# Substitutions in an antibody Fv against a WXG100 family protein

The target is a WXG100 family type VII secretion target from Streptosporangiales.

Target sequence: MTPDEIDLLGRRLGRHADAIRRGLAEVRTRAEGMTWTGPARQRFDHDLGRELKAGARLADDIAHCAADLREAGRRLDEILTGLRADERDVRDAYPAYLREQGIEGPVFQAAIAELPDPLDPEWARLARRVLGHTHTRGLL

Starting Fv, numbered sequentially along each chain: VH: EVQLQQSGAELVRPGASVKLSCTASGFTSLDYLIHWVKQRPEQGLEWIGRIIPEDGDTRYAPKFQDKATITADTSSNTAYLQLSSLTSEDTAVYYCTRSEWTIDYSRYYWGQGTTLTVSS VL: DIQMTQTTSSLSASLGDRVTISCRASQDVYNHLNWYQQKPDGTVKLLIYYASKLGSGVPSRFSGSGSGTDYSLTISNLEQEDIATYFCQQTHAKPLTFGGGTKVEIK

Predicted starting complex, target first:
């Protein structure tokens, strides 16, 4: 799944939580409009109250999951974008950085060959070392 | 019967700004993004960026970060592309596209394109 | 950025031919690869998404295949209406990027 797909899934899940809340509110309103009274009505009101509270807790749990998914999607998007920028900027600067360290010949070629794969978190660490900064914030 | 209808052709002078529009009709999905794409004969198709219309969350290709602004108005089902400080390099056909996603499938729709000519 | 390469910029084929168009990505795009058809009048429609899934309403003579960095679009029986330019697009990573296009013409 891509970061945007994760975010869309979270948004869809949030709409489900909202639909549950609207359904609970509708049930409550219809029950309050009933003109029935007596001990059986009192038991009905008590039992309904417990079910509405349980439904509200479920909707809250779903809403929290939805928010977490959206945040995860947005954070993943930021991280991946930052790692690509770090790789680009490190690849541009790395030859000069190695020469400043006195690295030449076969050791230089080995260092270039050992650069990480695309999207490897190591690019953020390399960016901090080589450039003095990273585009990838919050990655530890 | 779904449709993305883009605004008409524009002829503008260098240095000006322009705002192109893309209006959706017939769609029912809420799980979608709107993208803008630039086409020039020698440069091909270039992705400008995308917006999630629900809250206006945007992402841009780096080369368009300081050129383009994408906005949306969900009440009118319309997305916009604003281009600033126009030059001859901005002369192109601009497409809006709509990507819809669910766990089961994806849909991709294209507007008819809007021709922008930047001429002195 | 992920570079998408369609090495054949144009090709000529006869009606009824089997036509294969290639697309190569500079890195793995994990089947997040779409194919679009652009007609001469500029109209664009989706043919294939997720490397091999047929778009809604697209004739079954179109098919997509491939994985990793190498992808292909096949037209099993070329028809007159298939005269168009075909683009691949990766949707794995931002910025989203397109191949340079392959124009299909009739001999």
């Amino acid at each position: 799944m891509t970061p945007d797909e994760i975010d869309l899934l979270g948004r869809r899940l949030g709409r489900h939580a909202d639909a549950i809340r609207r359904g609970l509110a509708e049930v409550r309103t219809r029950a309050e409009g009933m003109t029935w009274t007596g001990p059986a009505r009192q038991r009905f009101d008590h039992d309904l109250g417990r079910e509405l509270k349980a439904g509200a807790r479920l909707a809250d749990d779903i809403a929290h999951c939805a928010a977490d998914l959206r945040e995860a999607g947005r954070r993943l998007d930021e991280i991946l974008t930052g790692l690509r920028a770090d790789e680009r900027d490190v690849r541009d600067a790395y030859p000069a950085y190695l020469r400043e360290q006195g690295i030449e010949g076969p050791v230089f070629q080995a260092a270039i060959a050992e650069l990480p794969d695309p999207l490897d978190p190591e690019w953020a660490r390399l960016a901090r070392r080589v450039l003095g900064h990273t585009h990838t914030r919050g990655l530890l | 019967e779904v449709q993305l209808q883009q605004s008409g052709a524009e002829l503008v002078r260098p240095g000006a700004s322009v705002k192109l529009s893309c209006t959706a009709s017939g769609f029912t999905s809420l799980d979608y993004l709107i993208h803008w794409v630039k086409q020039r004969p020698e440069q091909g198709l270039e992705w400008i960026g995308r917006i999630i219309p629900e809250d206006g969350d945007t992402r841009y290709a780096p080369k368009f970060q300081d050129k383009a602004t994408i906005t949306a108005d969900t009440s009118s089902n319309t997305a916009y592309l604003q281009l600033s400080s126009l030059t001859s390099e901005d002369t192109a056909v601009y497409y809006c596209t709509r990507s819809e996603w669910t766990i089961d499938y994806s849909r991709y729709y294209w507007g008819q394109g809007t021709t922008l000519t930047v001429s002195s | 950025d992920i570079q998408m390469t369609q090495t054949t910029s144009s090709l000529s084929a006869s009606l009824g031919d089997r036509v294969t168009i290639s697309c190569r990505a500079s890195q793995d795009v994990y089947n997040h690869l779409n194919w679009y058809q652009q007609k001469p009048d500029g109209t664009v429609k989706l043919l294939i998404y997720y490397a091999s899934k047929l778009g809604s309403g697209v004739p079954s003579r179109f098919s997509g295949s491939g994985s990793g960095t190498d992808y292909s679009l096949t037209i099993s029986n070329l028809e007159q209406e298939d005269i168009a330019t075909y683009f691949c697009q990766q949707t794995h990573a931002k910025p989203l990027t397109f191949g340079g296009g392959t124009k299909v013409e009739i001999k």

All structures and changes in binding described here were predicted by computation, and none was checked by experiment.

## VH isoleucine 52 to phenylalanine

The first mutant changed VH isoleucine 52 to phenylalanine in CDR-H2, where the isoleucine rested against target Arg11. Predicted affinity rose, and this mutant became the reference. Phe52 kept the Arg11 contact and also reached target Asp4, Asp7 and Leu8. The broad ring probably covered more of the helix, meeting both the leucine and the nonpolar stems of the charged residues.

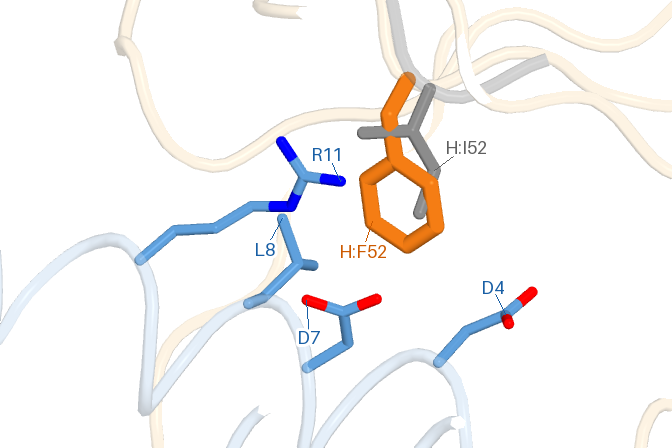
VH isoleucine 52 to phenylalanine beside target Asp4, Asp7, Leu8 and Arg11, with the old side chain gray, the new one orange and target residues blue. Dashes in these pictures mark polar contacts in a single prediction; the text counts only contacts that most of the models share.

## VH aspartate 31 to lysine

In CDR-H1, VH Asp31 lay against target Arg12 and formed a salt bridge with Arg15. Changing aspartate 31 to lysine was predicted to destabilize the complex severely, so the reference stayed. No reliable binding arrangement emerged. A positive charge placed among the target's arginines probably turned attraction into repulsion.

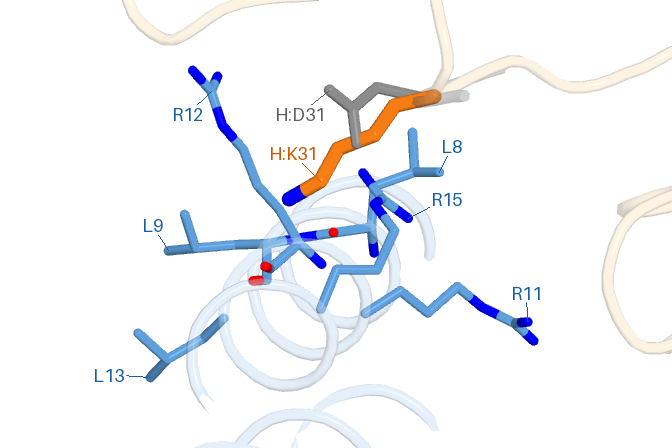
VH aspartate 31 to lysine, overlaid on the earlier design's pose near target Arg11, Arg12 and Arg15.

## VL histidine 32 to asparagine, alanine 93 to valine and lysine 94 to histidine

This mutant combined VL histidine 32 to asparagine in CDR-L1 with alanine 93 to valine and lysine 94 to histidine in CDR-L3. His32 had touched target Met1 and Thr2, Ala93 had met Arg84, and Lys94 had paired with Asp4 and Asp77. Predicted affinity fell sharply, and none of the three was kept. The Fv could not be placed on the target with confidence. Losing the lysine's charge may have contributed, but this mutant could not separate the causes.

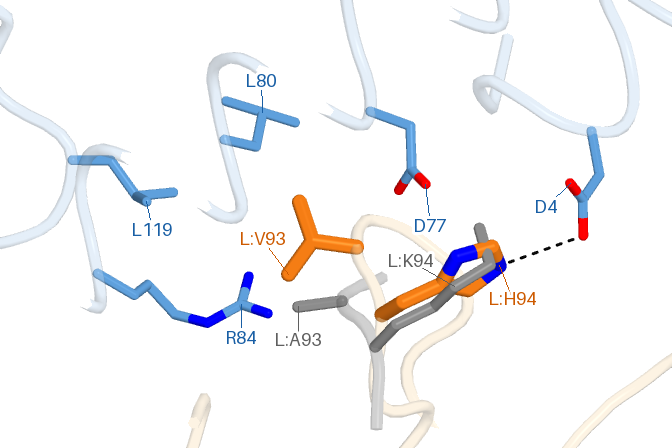
VL lysine 94 to histidine and alanine 93 to valine, with target Asp4, Asp77, Leu80 and Arg84.

## VH aspartate 55 to asparagine

VH Asp55 in CDR-H2 made salt bridges to target Arg11 and Arg70. With aspartate 55 to asparagine, predicted affinity fell and the reference was retained. Asn55 only hydrogen-bonded to Arg11, and a new bond from the VH Leu30 backbone to target Arg15 did not compensate. Since asparagine is nearly the same shape as aspartate, the missing charge was the likely cause.

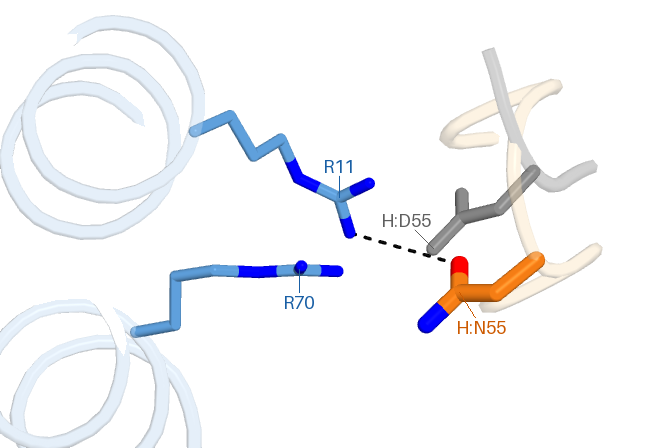
VH aspartate 55 to asparagine, with target Arg11 and Arg70.

## VH aspartate 57 to lysine

Further along CDR-H2, VH aspartate 57 to lysine reversed a negative charge that sat close to target Asp7. Predicted affinity was essentially unchanged, and the substitution was not adopted. Lys57 ended up near target Arg70, apparently exchanging one repulsion for another. Where a surface carries both charges, reversing a side chain may simply move the problem.

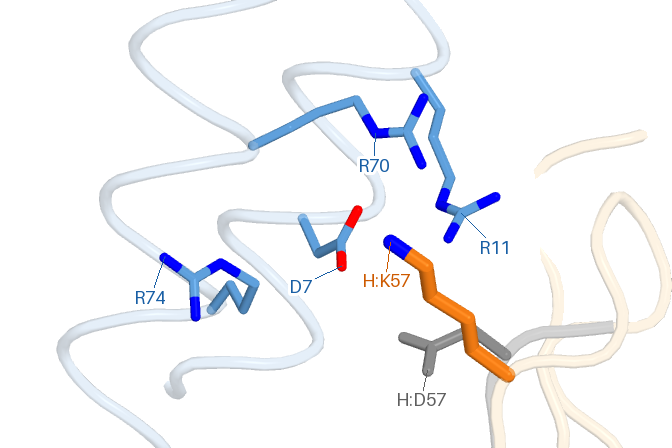
VH aspartate 57 to lysine, with target Asp7, Arg11, Arg70 and Arg74.

## VH glutamate 54 to phenylalanine

The substitution VH glutamate 54 to phenylalanine replaced a CDR-H2 residue that formed a salt bridge with target Arg11. A large drop in predicted affinity followed, leaving the reference in place. With no dependable model of the complex, the reason could only be inferred: this arginine-rich patch probably needed the acid, and a bulky neutral ring could not stand in for it.

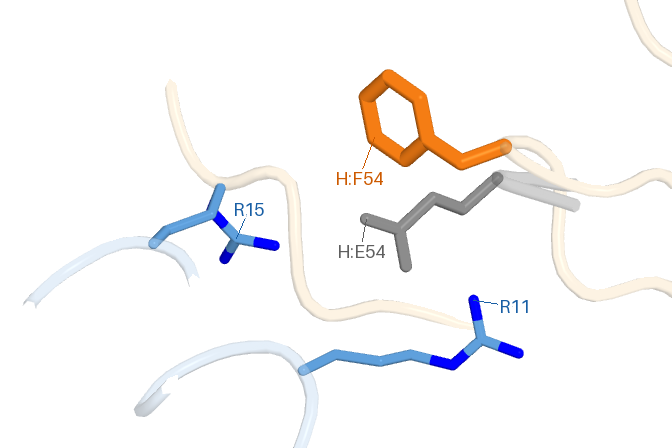
VH glutamate 54 to phenylalanine, with target Arg11 and Arg15.

## VH threonine 102 to asparagine

VH Thr102 in CDR-H3 only grazed target Arg12. Changing threonine 102 to asparagine left predicted affinity about level and was not carried forward. The asparagine was just as marginal a contact, as might be expected when small polar residues are exchanged at the rim. A salt bridge appeared between VH Arg59 and target Glu78 without evident benefit.

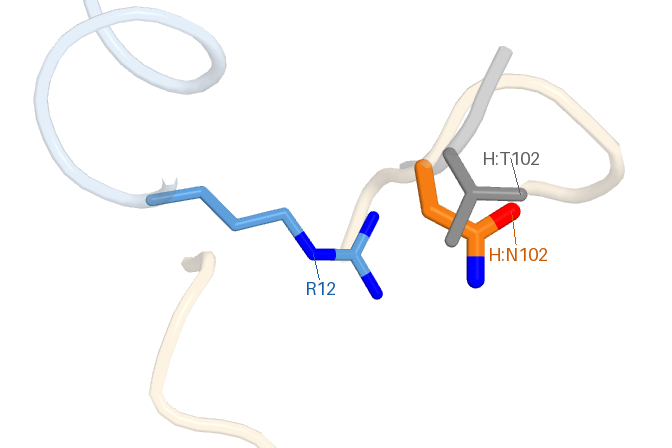
VH threonine 102 to asparagine, with target Arg12.

## VL lysine 94 to histidine

Here VL lysine 94 to histidine was made alone, replacing the partner of target Asp4 and Asp77. It was predicted to destabilize the complex and was set aside. His94 hydrogen-bonded to Asp4 but formed no salt bridge. Shorter and mostly uncharged, histidine seemed unable to link the two aspartates. The loss was smaller than in the earlier triple mutant, suggesting that the other substitutions had added to it there.

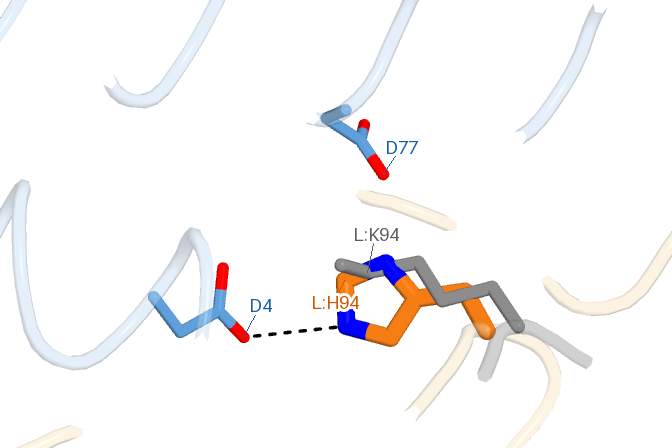
VL lysine 94 to histidine, with target Asp4 and Asp77.

## VH aspartate 31 to tyrosine

VH aspartate 31 to tyrosine put an aromatic ring where the acid had contacted target Arg12 and paired with Arg15. Predicted affinity declined, so Asp31 stayed. Tyr31 lay against target Arg11, Arg12 and Arg15, while VH Glu54 picked up a salt bridge to Arg15. The wider contact apparently did not repay the lost charge. Together with the lysine mutant, this suggested that the site preferred negative to neutral, and neutral to positive.

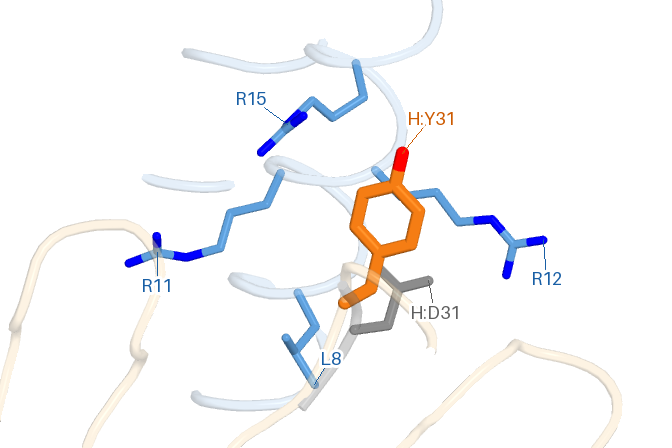
VH aspartate 31 to tyrosine, with target Leu8, Arg11, Arg12 and Arg15.

## VL alanine 93 to phenylalanine

In CDR-L3, the small VL Ala93 touched only target Arg84. The change of alanine 93 to phenylalanine was predicted to stabilize the complex, making this the new reference, with VH Phe52 retained. The ring reached target Leu80 and Leu119 as well as Arg84. VL Tyr30 also settled against Leu119, while VL Gln27 left target Pro118. Phenylalanine probably buried a hydrophobic patch that alanine was too short to reach.

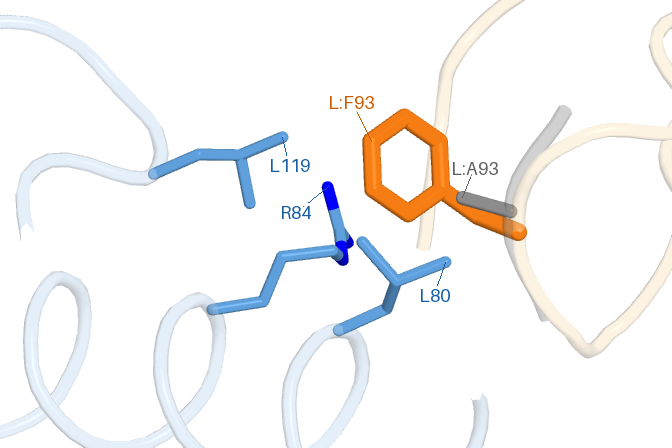
VL alanine 93 to phenylalanine, with target Leu80, Arg84 and Leu119.

## VL histidine 32 to phenylalanine

VL His32 in CDR-L1 sat against Thr2 at the target's N-terminus. The mutant carrying histidine 32 to phenylalanine had lower predicted affinity and was dropped. Phe32 touched both target Met1 and Thr2, so the contacts did not explain the decline. The chain end may suit a polar ring better.

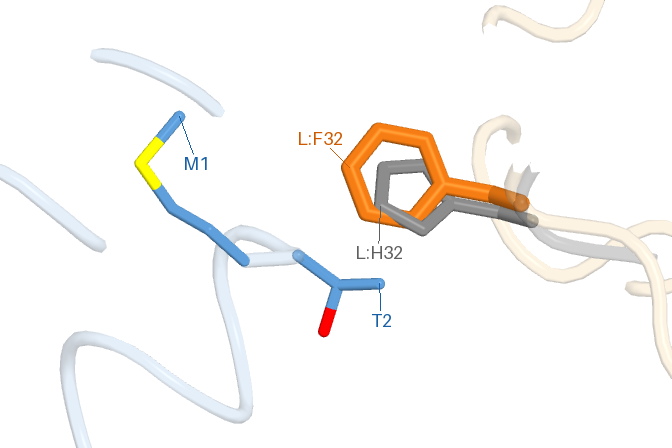
VL histidine 32 to phenylalanine, with target Met1 and Thr2.

## VL lysine 94 to arginine

VL lysine 94 to arginine preserved the positive charge that paired with target Asp4 and Asp77. Predicted affinity fell steeply, and the lysine was kept. Arg94 held on to Asp77, and its backbone hydrogen-bonded to target Arg84, but the Asp4 bridge was gone, as was the contact of VL Ile2 with Arg84. As with histidine, linking both aspartates seemed to be what failed, here perhaps because the larger, flat guanidinium group fitted poorly.

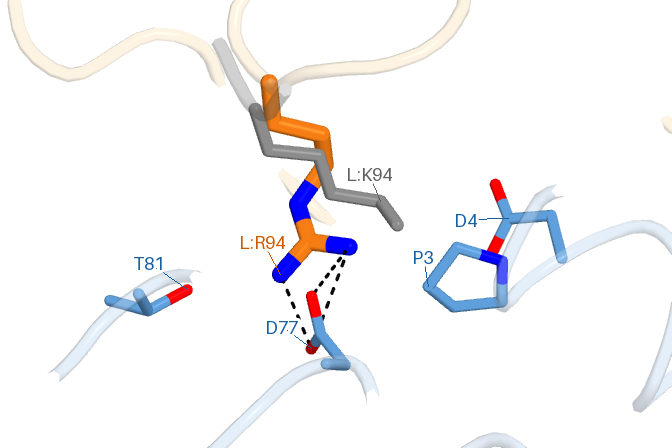
VL lysine 94 to arginine, with target Pro3, Asp4, Asp77 and Thr81.

## VH phenylalanine 52 to isoleucine, VL tyrosine 30 to phenylalanine and phenylalanine 93 to valine

This mutant joined VH phenylalanine 52 to isoleucine with VL tyrosine 30 to phenylalanine and phenylalanine 93 to valine. Phe52 had covered target Asp4, Asp7, Leu8 and Arg11; Tyr30 had touched Leu119; and Phe93 had met Leu80, Arg84 and Leu119. The combination was predicted to destabilize the complex, and the reference stood. Ile52 reached only Arg11 and Val93 lost Leu119, whereas Phe30 kept its contact. Reduced coverage was the likely cause, consistent with the first mutant at position 52, though each substitution's share was unknown.

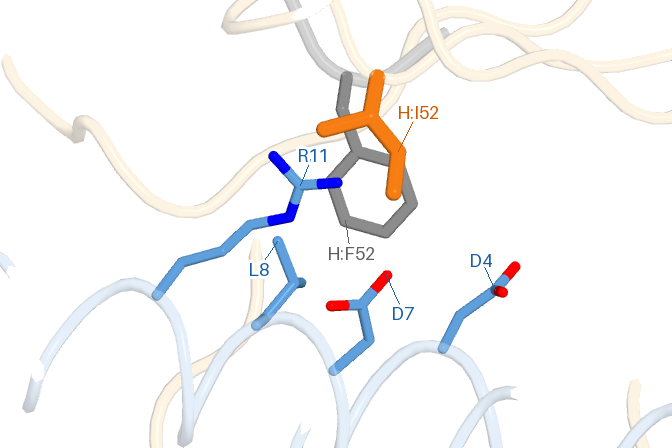
VH phenylalanine 52 to isoleucine, with target Asp4, Asp7, Leu8 and Arg11.

## VH phenylalanine 52 to tyrosine, VL histidine 92 to isoleucine and phenylalanine 93 to leucine

VH phenylalanine 52 to tyrosine came with VL histidine 92 to isoleucine and phenylalanine 93 to leucine. Phe52 lay along the target helix from Asp4 to Arg11, His92 brushed Pro3 and Leu80, and Phe93 covered Leu80, Arg84 and Leu119. Predicted affinity went down, and all three were discarded.

Tyr52 kept the ring's contacts and added hydrogen bonds to target Asp4, but Ile92 remained peripheral and Leu93 missed Leu119. VL Gln27 and Tyr30 gained contacts with target Pro118, while VH Asp31 lost its bridge to Arg12, VH Trp101 left Leu8 and VL Ile2 left Arg84. These losses may have outweighed the new bonds, but no single substitution could be blamed.

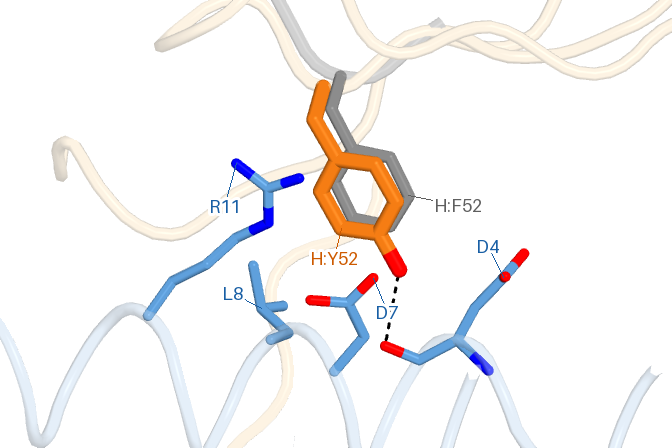
VH phenylalanine 52 to tyrosine, with target Asp4, Asp7, Leu8 and Arg11.

## VH aspartate 55 to tryptophan

With VH aspartate 55 to tryptophan, a large ring replaced the acid that paired with target Arg11 and Arg70. The result was a fall in predicted affinity, so the reference was unchanged. Trp55 leaned on Arg11 without reaching Arg70. VH Asp57 took over an Arg11 salt bridge from VH Glu54, and target Leu8 touched VH Asp31 instead of Trp101. Like asparagine, tryptophan probably suffered from lacking the negative charge.

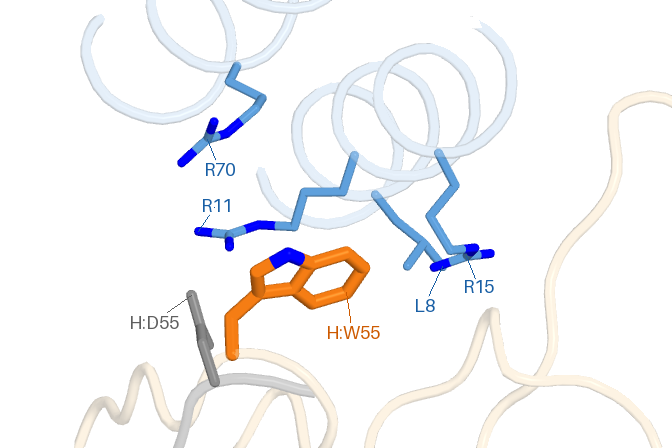
VH aspartate 55 to tryptophan, with target Leu8, Arg11, Arg15 and Arg70.

## VH serine 99 to histidine, VL threonine 91 to isoleucine and histidine 92 to phenylalanine

VH serine 99 to histidine in CDR-H3 was combined with VL threonine 91 to isoleucine and histidine 92 to phenylalanine in CDR-L3. Ser99 had no consistent target contact, Thr91 skimmed target Thr2, and His92 skimmed Pro3 and Leu80. Predicted affinity rose, and the mutant became the reference with all three substitutions.

Phe92 sat firmly against target Leu80, while His99 lightly touched Glu5 and Ile91 lightly touched Thr2 and Glu5. VL His32 exchanged its Thr2 contact for a hydrogen bond to the target Met1 backbone. Better burial of Leu80 was a plausible contributor, but none of the substitutions was tested alone.

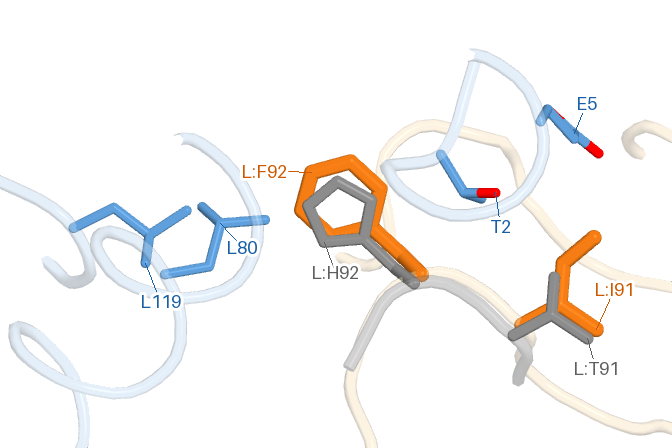
VL histidine 92 to phenylalanine and threonine 91 to isoleucine, with target Thr2, Glu5, Leu80 and Leu119.

## VH arginine 50 to aspartate and phenylalanine 52 to lysine, VL tyrosine 30 to aspartate

This mutant carried VH arginine 50 to aspartate, VH phenylalanine 52 to lysine and VL tyrosine 30 to aspartate. Arg50 had formed a salt bridge with target Asp4, Phe52 had covered Asp4, Asp7, Leu8 and Arg11, and Tyr30 had rested on Leu119. These changes were predicted to destabilize the complex and were not kept.

Asp50 put a like charge beside target Asp4, and Asp30 made no lasting contact. Lys52 formed salt bridges with target Asp4 and Asp7 but gave up Leu8 and Arg11, and VH Glu54 lost its bridge to Arg15. Repulsion and lost hydrophobic contact together probably outweighed the new ion pairs.

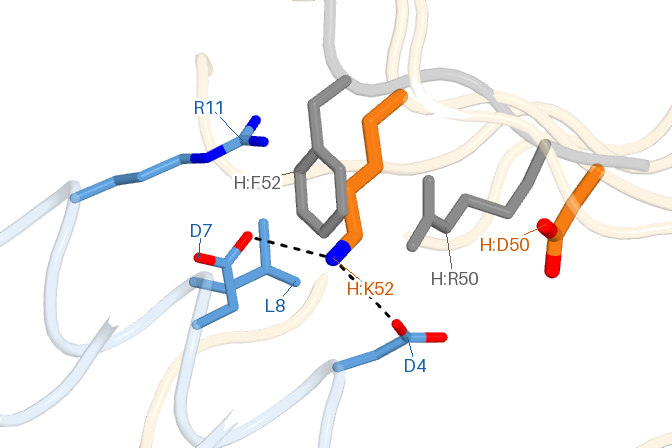
VH phenylalanine 52 to lysine and arginine 50 to aspartate, with target Asp4, Asp7, Leu8 and Arg11.

## The final design and what the target wants

The best design carried VH Phe52 and His99 with VL Ile91, Phe92 and Phe93. Its predicted affinity was far above that of the starting Fv, and its interface was modelled with confidence.

Final sequence: VH: EVQLQQSGAELVRPGASVKLSCTASGFTSLDYLIHWVKQRPEQGLEWIGRIFPEDGDTRYAPKFQDKATITADTSSNTAYLQLSSLTSEDTAVYYCTRHEWTIDYSRYYWGQGTTLTVSS VL: DIQMTQTTSSLSASLGDRVTISCRASQDVYNHLNWYQQKPDGTVKLLIYYASKLGSGVPSRFSGSGSGTDYSLTISNLEQEDIATYFCQQIFFKPLTFGGGTKVEIK

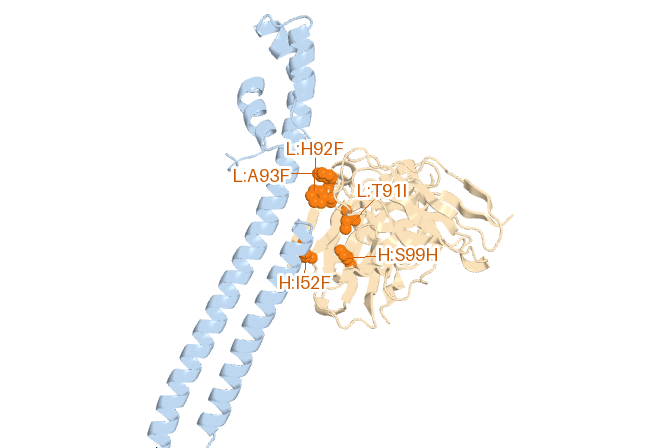
The whole final complex, with the target pale blue, the binder pale orange and side chains that differ from the start as orange spheres.

The predictions favored acids at VH 31, 54 and 55, facing target Arg11, Arg12, Arg15 and Arg70. Opposite target Asp4 and Asp77 they favored lysine at VL 94, where neither histidine nor arginine served as well. VH Arg50 and Arg59 also paired with those aspartates, and VH Trp101 covered target Met1, Glu5, Leu8 and Leu9, although these residues' contributions were never isolated.

The clearest predicted gains came from phenylalanine where a smaller nonpolar residue had fallen short: at VH 52 over target Leu8 and its neighbors, and at VL 93 by Arg84 and Leu119. Phenylalanine at VL 92, against target Leu80, was favored as part of a combination. At the target's N-terminus, histidine was preferred to phenylalanine at VL 32, while the substitutions tried at VH 57 and 102 made little difference.

On these predictions, a binder should avoid trading its salt bridges for aromatic bulk, bringing positive charge to the arginine patch, or shrinking the rings that cover the target's leucines.